# Substitutions in a minibinder against a Microbacteriaceae cupin protein

The target is the (S)-ureidoglycine aminohydrolase cupin domain-containing protein from Microbacteriaceae.

Target sequence: MSELLPAGTNAAVRATETGIELEAVPTADVVAGDPRQGIAELGTIGDCEAGIWELREGTTTDTEVDELFVVLSGGATIELLDGPGVEAGTVFEVAAGDVMRLVAGTRTKWTVPDHIRKVYLSEQ

Starting binder sequence: NKLEKERKELKKKLLKEAKELAKKKDEEGLKALIDKVEEEAKKAGGDKEFIYSLWLKINRIWKFKGLSSKEFKDLLAIARKVKQ

The two are predicted to dock like this:
């Protein structure tokens, strides 16, 4: 139960090396493999929250929230399946250094060959 | 405006509750919270889009703890189509 960078403090963390406790992705969201995921909470800024997320090898689906993220390590192929203004079948390949926006309500399929670790900012 | 402020405070409160329930892996709490969100949001003047947004955030919170509900996924699918 702790934010690594709570509001009102001057602090830093090495996001690429932060320990994250992983949980199995719910079976209903698994397309292939045995993917695991987890987060480490960073903190809030304004009406947004930030965290570190990791997803391990596998293929999963998700329904997204409004979010910007930057990839710290690894990568994924992200296919857009459905959503507001979405052209189904659109694919993004993201790797370390890439920044991406996800739009609330978008259905996605993530194919992760090894892992992906990202820092995200999303509206609370 | 006063209602907008009230909705922001309500959102923070409900999402905090969702996080606490997720830590306990309380699946029955999920079902109850989904209904509570709709009821409380309507009292605060929230529209379908406000409710849908809250449900999306709750779904994400519980997914991070390995929790899910077929009933909730079906509800989200219906809500997504109505929004479109």
């Amino acid at each position: 139960m702790s934010e690594l960078l709570p509001a009102g403090t001057n602090a830093a963390v090495r996001a690429t090396e932060t320990g994250i406790e992983l949980e199995a992705v719910p079976t209903a969201d698994v397309v292939a493999g045995d993917p695991r995921q987890g987060i480490a909470e960073l903190g809030t800024i304004g009406d947004c929250e930030a965290g570190i997320w990791e997803l391990r090898e596998g293929t999963t689906t998700d329904t997204e929230v409004d979010e910007l993220f930057v990839v710290l390590s690894g990568g994924a192929t992200i296919e857009l399946l459905d959503g507001p203004g979405v052209e189904a079948g659109t694919v993004f390949e993201v790797a370390a250094g890439d920044v991406m926006r996800l739009v609330a309500g978008t259905r996605t399929k993530w194919t992760v060959p090894d892992h992906i670790r990202k820092v995200y900012l999303s509206e609370q | 405006n006063k209602l907008e402020k009230e909705r922001k405070e309500l959102k923070k409160k409900l999402l905090k509750e969702a996080k606490e329930l997720a830590k306990k892996k309380d699946e029955e709490g999920l079902k109850a919270l989904i209904d509570k969100v709709e009821e409380e949001a309507k009292k605060a003047g929230g529209d379908k889009e406000f409710i849908y947004s809250l449900w999306l955030k709750i779904n994400r919170i519980w997914k991070f703890k390995g929790l899910s509900s077929k009933e909730f996924k079906d509800l989200l699918a219906i809500a997504r189509k109505v929004k479109q």

All structures and binding outcomes described here are computed, not measured.

Design 1. The starting binder is the first template, the best design so far against which a substitution is judged. R80L replaces an arginine in the binder's helix 4 that forms a salt bridge with target Asp82 and packs against target Arg107. Predicted affinity is lower. Leu80 touches target Gly105 instead, while binder Tyr52 loses its contact there. Hydrophobic packing apparently does not make up for the missing charge pair, and Arg80 stays.

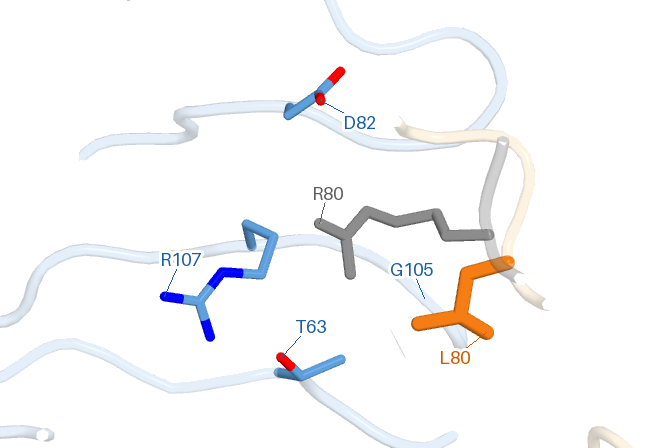
Close-up of R80L, with the old side chain in gray, the new one in orange and target Thr63, Asp82, Gly105 and Arg107 in blue. Here and below, any dashes link polar atoms that lie close in one sampled model; the text counts only contacts that most of the models share.

Design 2. L67S changes a binder loop residue that only grazes target Pro26. The design ranks worse and is dropped. Ser67 is equally peripheral, but binder Lys63 stops packing against target Pro26 and Asp29, and binder Leu15 leaves target Gln124. The leucine may help position its neighbours.

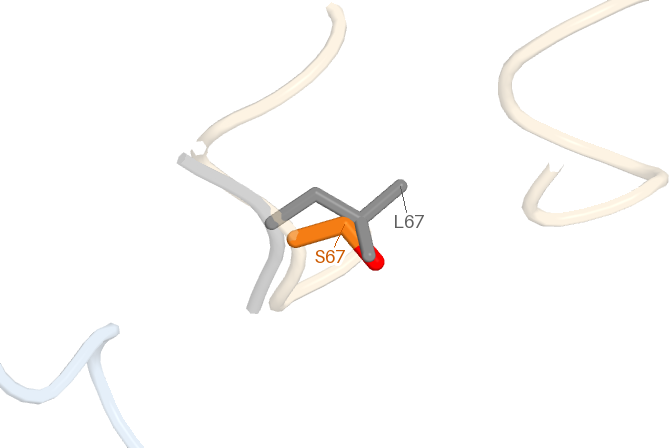
Close-up of L67S, with no target residue near enough to be drawn.

Design 3. L67V puts a smaller hydrophobic residue at the same marginal contact with target Pro26. This is predicted to be harmful. Val67 still just brushes the proline, while binder Leu15 loses target Gln124 and binder Lys19 loses its salt bridge to target Glu49. Since neither serine nor valine matches it, the retained leucine probably contributes through its size and shape.

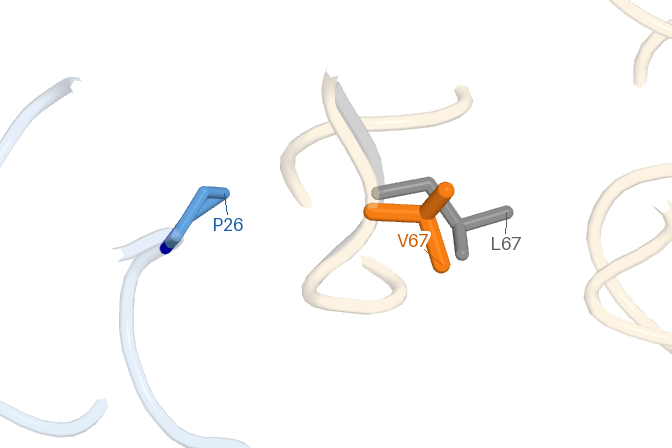
Close-up of L67V with target Pro26.

Design 4. R60I removes an arginine in helix 3 that lies against target Val65 and pairs with target Glu67. The result is a far poorer predicted binder, and Arg60 is kept. No reliable bound arrangement emerges, so new contacts cannot be assigned. Isoleucine plausibly lacks both the reach and the charge this acidic site calls for.

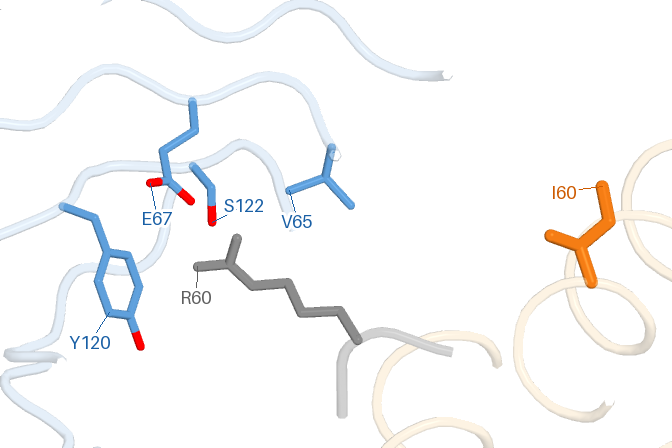
Close-up of R60I laid onto the template's pose, with target Val65, Glu67, Tyr120 and Ser122.

Design 5. K57Q neutralizes a helix 3 lysine that rests against Gln124, the target's last residue. The design ranks below the template. Gln57 keeps that packing and adds hydrogen bonds to the backbone of target Glu123 and Gln124, although binder Leu15 loses its contact with Gln124. Positive charge may be worth more than these bonds near the target's acidic end, and the lysine remains.

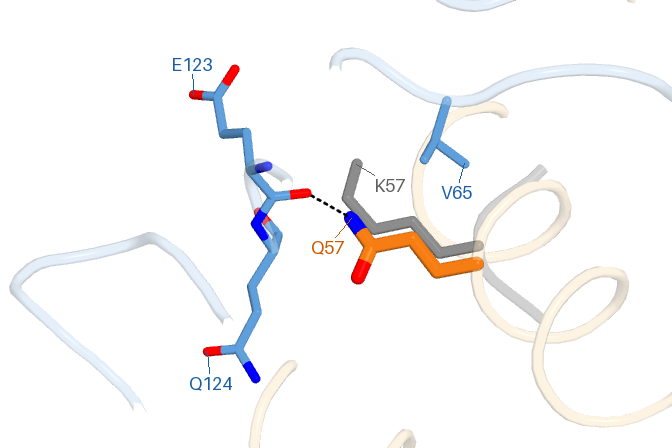
Close-up of K57Q with target Val65, Glu123 and Gln124.

Design 6. E20I alters a helix 1 glutamate with no persistent target contact. The substitution is predicted to be harmless, but brings no gain and is not adopted. Ile20 also stays out of the interface, which probably explains the tolerance. Small additions elsewhere, such as binder Arg60 touching target Tyr120, make no evident difference.

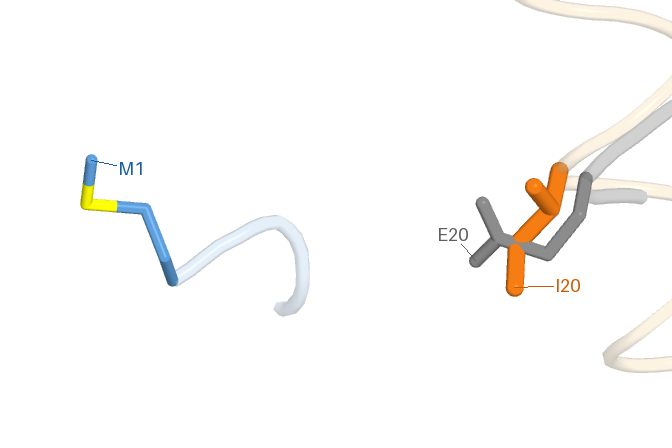
Close-up of E20I with target Met1.

Design 7. K11E reverses the charge of a helix 1 lysine that packs against target Gln124 and hydrogen bonds to its backbone. Predicted affinity falls, so Lys11 is retained. Glu11 scarcely reaches Gln124, and binder Lys57 now bonds to that backbone. Repulsion from target Glu123 and the nearby chain terminus is a likely cost.

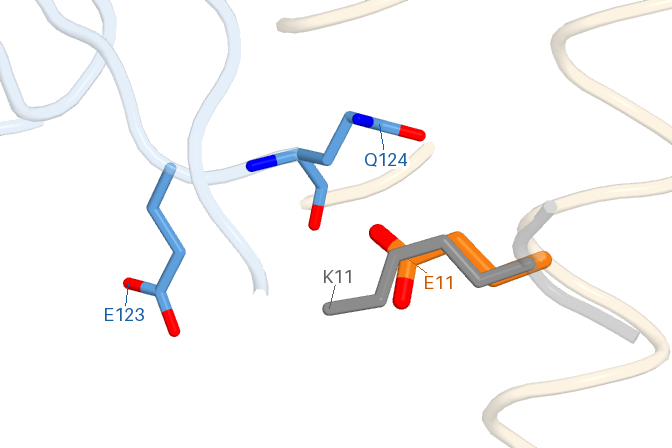
Close-up of K11E with target Glu123 and Gln124.

Design 8. L15N places an amide in helix 1 where leucine packs against target Gln124. The design is a better predicted binder and becomes the template. Asn15 hydrogen bonds to the Gln124 backbone, while binder Lys11 exchanges its own bond there for a salt bridge with target Glu123. Binder Lys8 gains packing against target Asp47, and binder Arg80 bonds to the backbone of target Gly105. A polar residue seems to suit this polar stretch, perhaps partly by freeing Lys11.

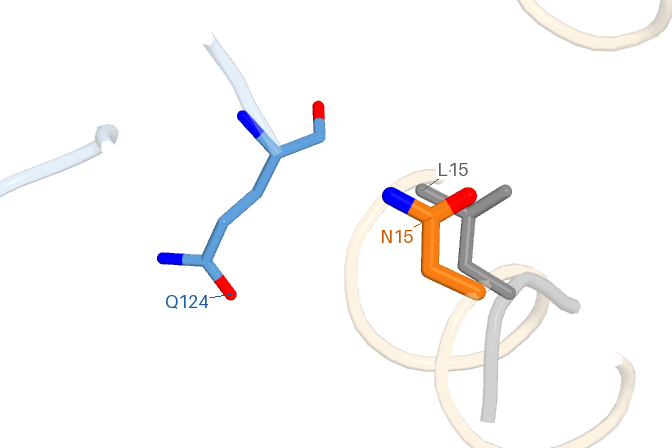
Close-up of L15N with target Gln124.

Design 9. R60V shortens the binder residue that contacts target Val65 and forms a salt bridge with target Glu67. It ranks far worse and is discarded. As with isoleucine, the modelled complex is too uncertain to interpret. Both replacements are short, uncharged and branched near the backbone, so the loss could reflect reach, charge, helix stability or a combination.

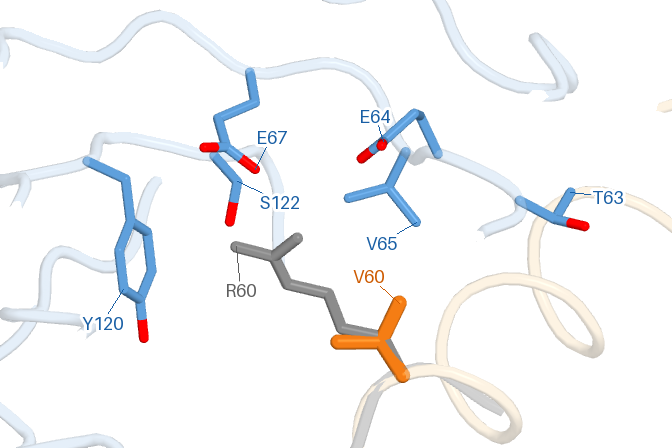
Close-up of R60V with target residues including Val65, Glu67 and Tyr120.

Design 10. S68D introduces an acid at a binder loop serine that sits against target Pro26. Predicted affinity is much lower, and the serine stays. Asp68 keeps the proline contact and nothing else changes, so the contacts do not explain the drop. An unfavourable charge near target Asp29 is one possibility.

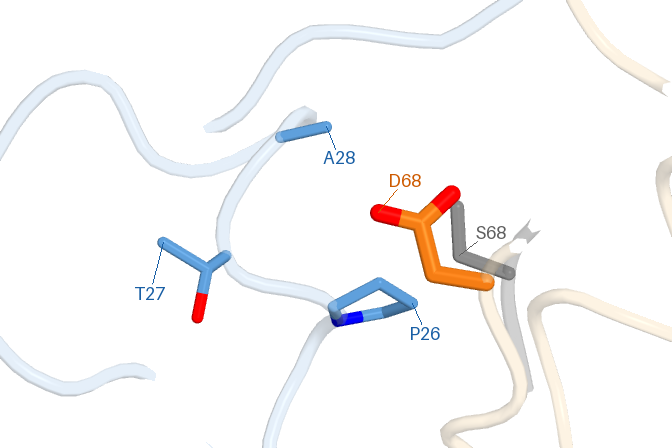
Close-up of S68D with target Pro26, Thr27 and Ala28.

Design 11. K63R exchanges one basic residue for another in helix 3. The template's Lys63 packs against and forms salt bridges with target Asp29 and Asp62, and hydrogen bonds to the backbone of target Thr61; its own backbone bonds to target Gln37. The substitution is predicted to be helpful and is carried forward with L15N. Arg63 preserves all these polar interactions, while its packing shifts from Asp29 to target Pro26. The broad guanidinium group may span the aspartates better than lysine's single amine.

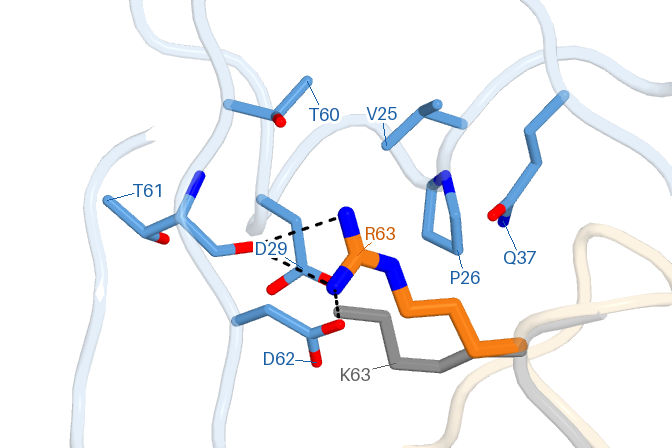
Close-up of K63R with target residues including Pro26, Asp29, Gln37, Thr61 and Asp62.

Design 12. E38L changes a helix 2 glutamate that has no regular partner on the target. The ranking is essentially unchanged, as is the template. Leu38 likewise makes no lasting contact. Shifts elsewhere may cancel out: for example, binder Lys12 gains a salt bridge with target Asp47 as binder Lys11 loses one with target Glu123.

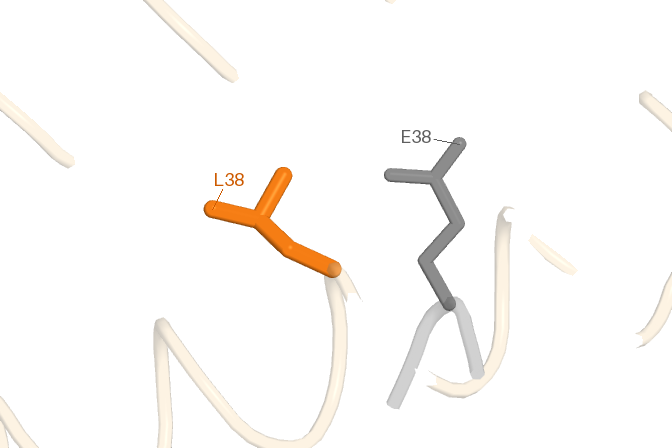
Close-up of E38L, with no target residue within drawing range.

Design 13. S68D is now made in the L15N+K63R template, where Ser68 still lies against target Pro26. The design is a poorer predicted binder, though by less than in design 10, and is set aside. Asp68 maintains the proline contact, and binder Arg80 loses a hydrogen bond to the backbone of target Asp82. A penalty in both backgrounds supports the idea that negative charge is unwelcome here.

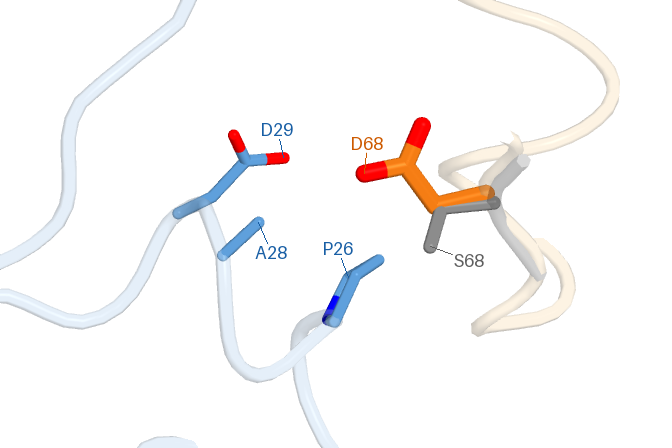
Close-up of S68D with target Pro26, Ala28 and Asp29.

Design 14. R80D reverses the charge of the arginine that, in this template, pairs with target Asp82, bonds to the backbone of target Asp82 and Gly105, and packs against target Arg107. This is predicted to be very harmful, and Arg80 stays. Asp80 holds no stable contact, and binder Lys11 and Lys73 lose contacts with target Glu123 and Ala28, respectively. Like leucine, aspartate cannot supply the salt bridge, and it probably also repels Asp82.

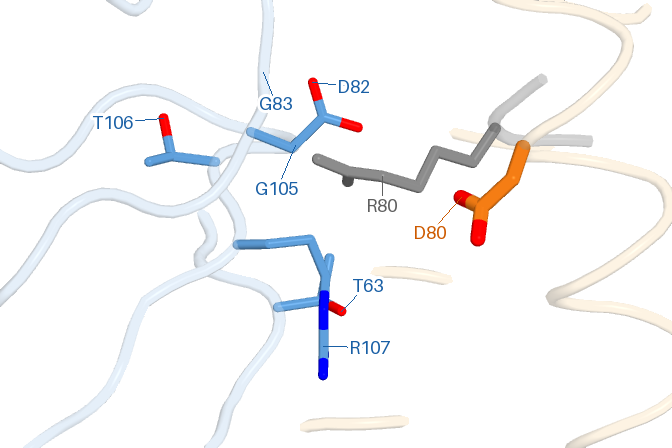
Close-up of R80D with target residues including Asp82, Gly105 and Arg107.

Design 15. F64N removes an aromatic ring in helix 3 that packs against target Ile39 and Trp53. Predicted affinity is about the same, and the template keeps Phe64. Asn64 touches only Ile39. Binder Arg60 switches its salt bridge from target Glu67 to target Asp62, and binder Lys12 pairs with target Asp47. Either the ring contributes little or these rearrangements compensate for it.

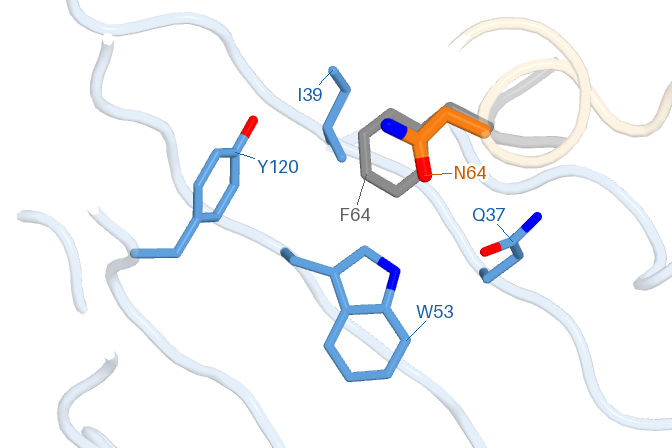
Close-up of F64N with target Gln37, Ile39, Trp53 and Tyr120.

Design 16. W55Y substitutes a smaller aromatic residue for a helix 3 tryptophan that makes no sustained target contact. The design ranks better, and the template becomes L15N+K63R+W55Y. Tyr55 does not engage the target either. However, binder Lys12 gains a salt bridge with target Asp47 and binder Asn15 a hydrogen bond to target Glu49, while binder Arg80 loses its bond to the target Asp82 backbone. The benefit is presumably indirect, perhaps through altered packing between the binder's helices.

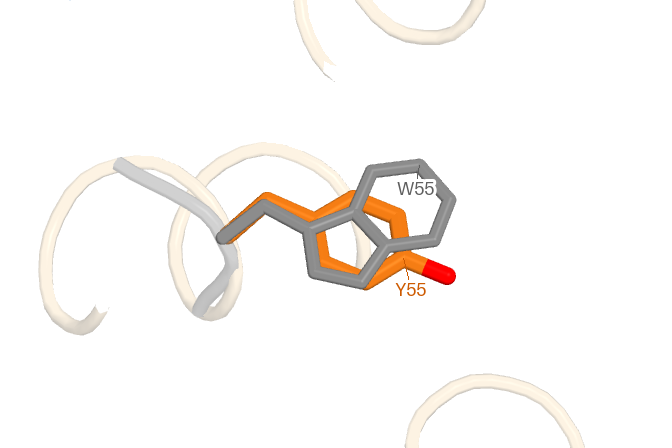
Close-up of W55Y, with no target residue close enough to appear.

Design 17. Y52F removes the hydroxyl from a helix 3 tyrosine that lies against target Gly105. The change is predicted to be neutral and is not kept. Phe52 makes the same contact, suggesting that the hydroxyl is dispensable. Binder Leu56 gains packing against target Glu64 and Val65, possibly offsetting the loss of the Lys12 and Asn15 interactions gained in design 16.

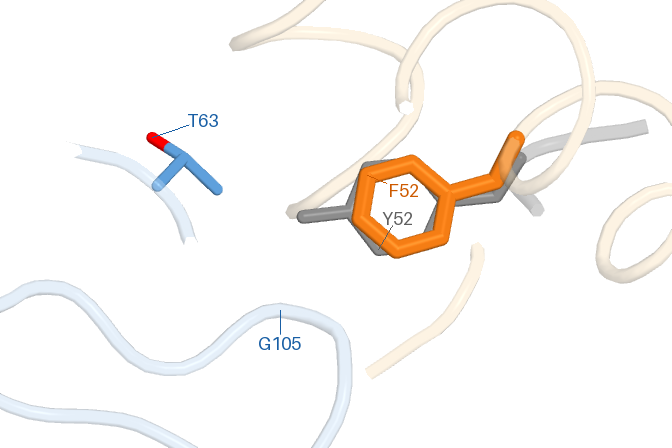
Close-up of Y52F with target Thr63 and Gly105.

Design 18. N59H enlarges a helix 3 residue that lightly touches target Asp62 and Thr63. Predicted affinity is lower, so Asn59 remains. His59 engages them no more closely. Binder Leu56 loses target Thr63, and binder Lys12 and Asn15 lose their bonds to target Asp47 and Glu49. The bulkier ring may disturb how the binder sits.

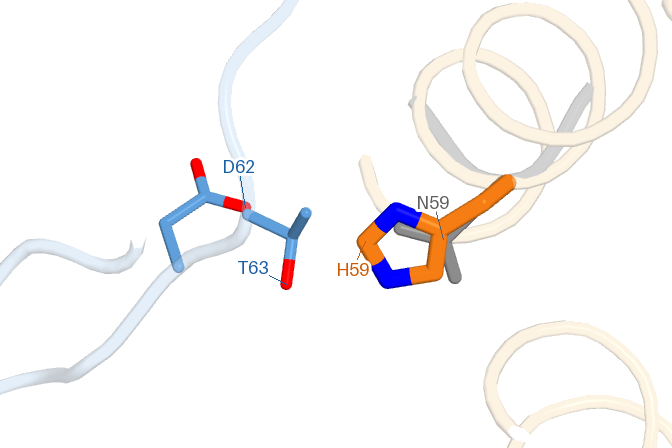
Close-up of N59H with target Asp62 and Thr63.

Design 19. L56I changes the branching of a helix 3 leucine packed against target Thr63 and Ala104. The design ranks level with the template, which is retained. Ile56 keeps both contacts, although binder Asn15 loses its bond to target Glu49 and binder Tyr52 leaves target Gly105. Either aliphatic shape appears to fit this patch.

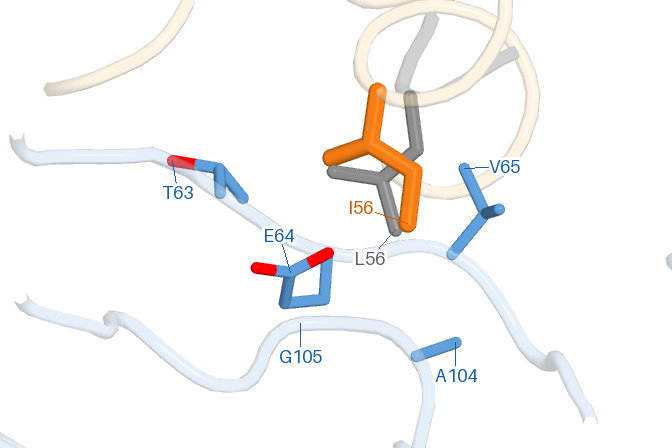
Close-up of L56I with target residues including Thr63 and Ala104.

The best design overall is design 16, L15N+K63R+W55Y. It ranks far better than the starting binder, and its interface is predicted with confidence.

Final binder sequence: NKLEKERKELKKKLNKEAKELAKKKDEEGLKALIDKVEEEAKKAGGDKEFIYSLYLKINRIWRFKGLSSKEFKDLLAIARKVKQ

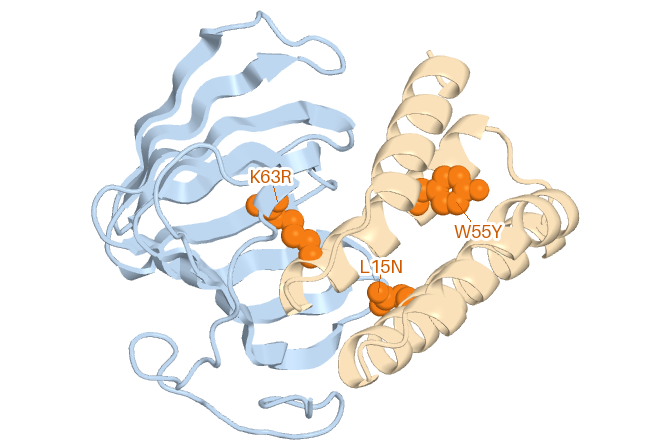
The final complex, with the target in pale blue, the binder in pale orange and the side chains that differ from the start as orange spheres.

Against this acidic target, the predictions favor long, positively charged side chains. The clearest cases are binder Arg60 at target Val65 and Glu67, Arg80 at target Asp82, and Arg63, preferred over lysine, between target Asp29 and Asp62. Around the target's C-terminus, they favor lysine at binder positions 11 and 57 and asparagine over leucine at 15. Binder Lys8, Lys12, Lys19, Lys25 and Lys73 also form modelled salt bridges, but their individual value is untested.

The hydrophobic contacts appear more forgiving: binder position 52 accepts tyrosine or phenylalanine, 56 leucine or isoleucine, and 64 even asparagine. Residues with little or no target contact can still matter, since the predictions favor tyrosine at 55, asparagine at 59 and leucine at 67. They argue against acids at binder positions 11, 68 and 80, against aliphatic replacements for the arginines at 60 and 80, and against trading the charge at 57 for extra hydrogen bonds.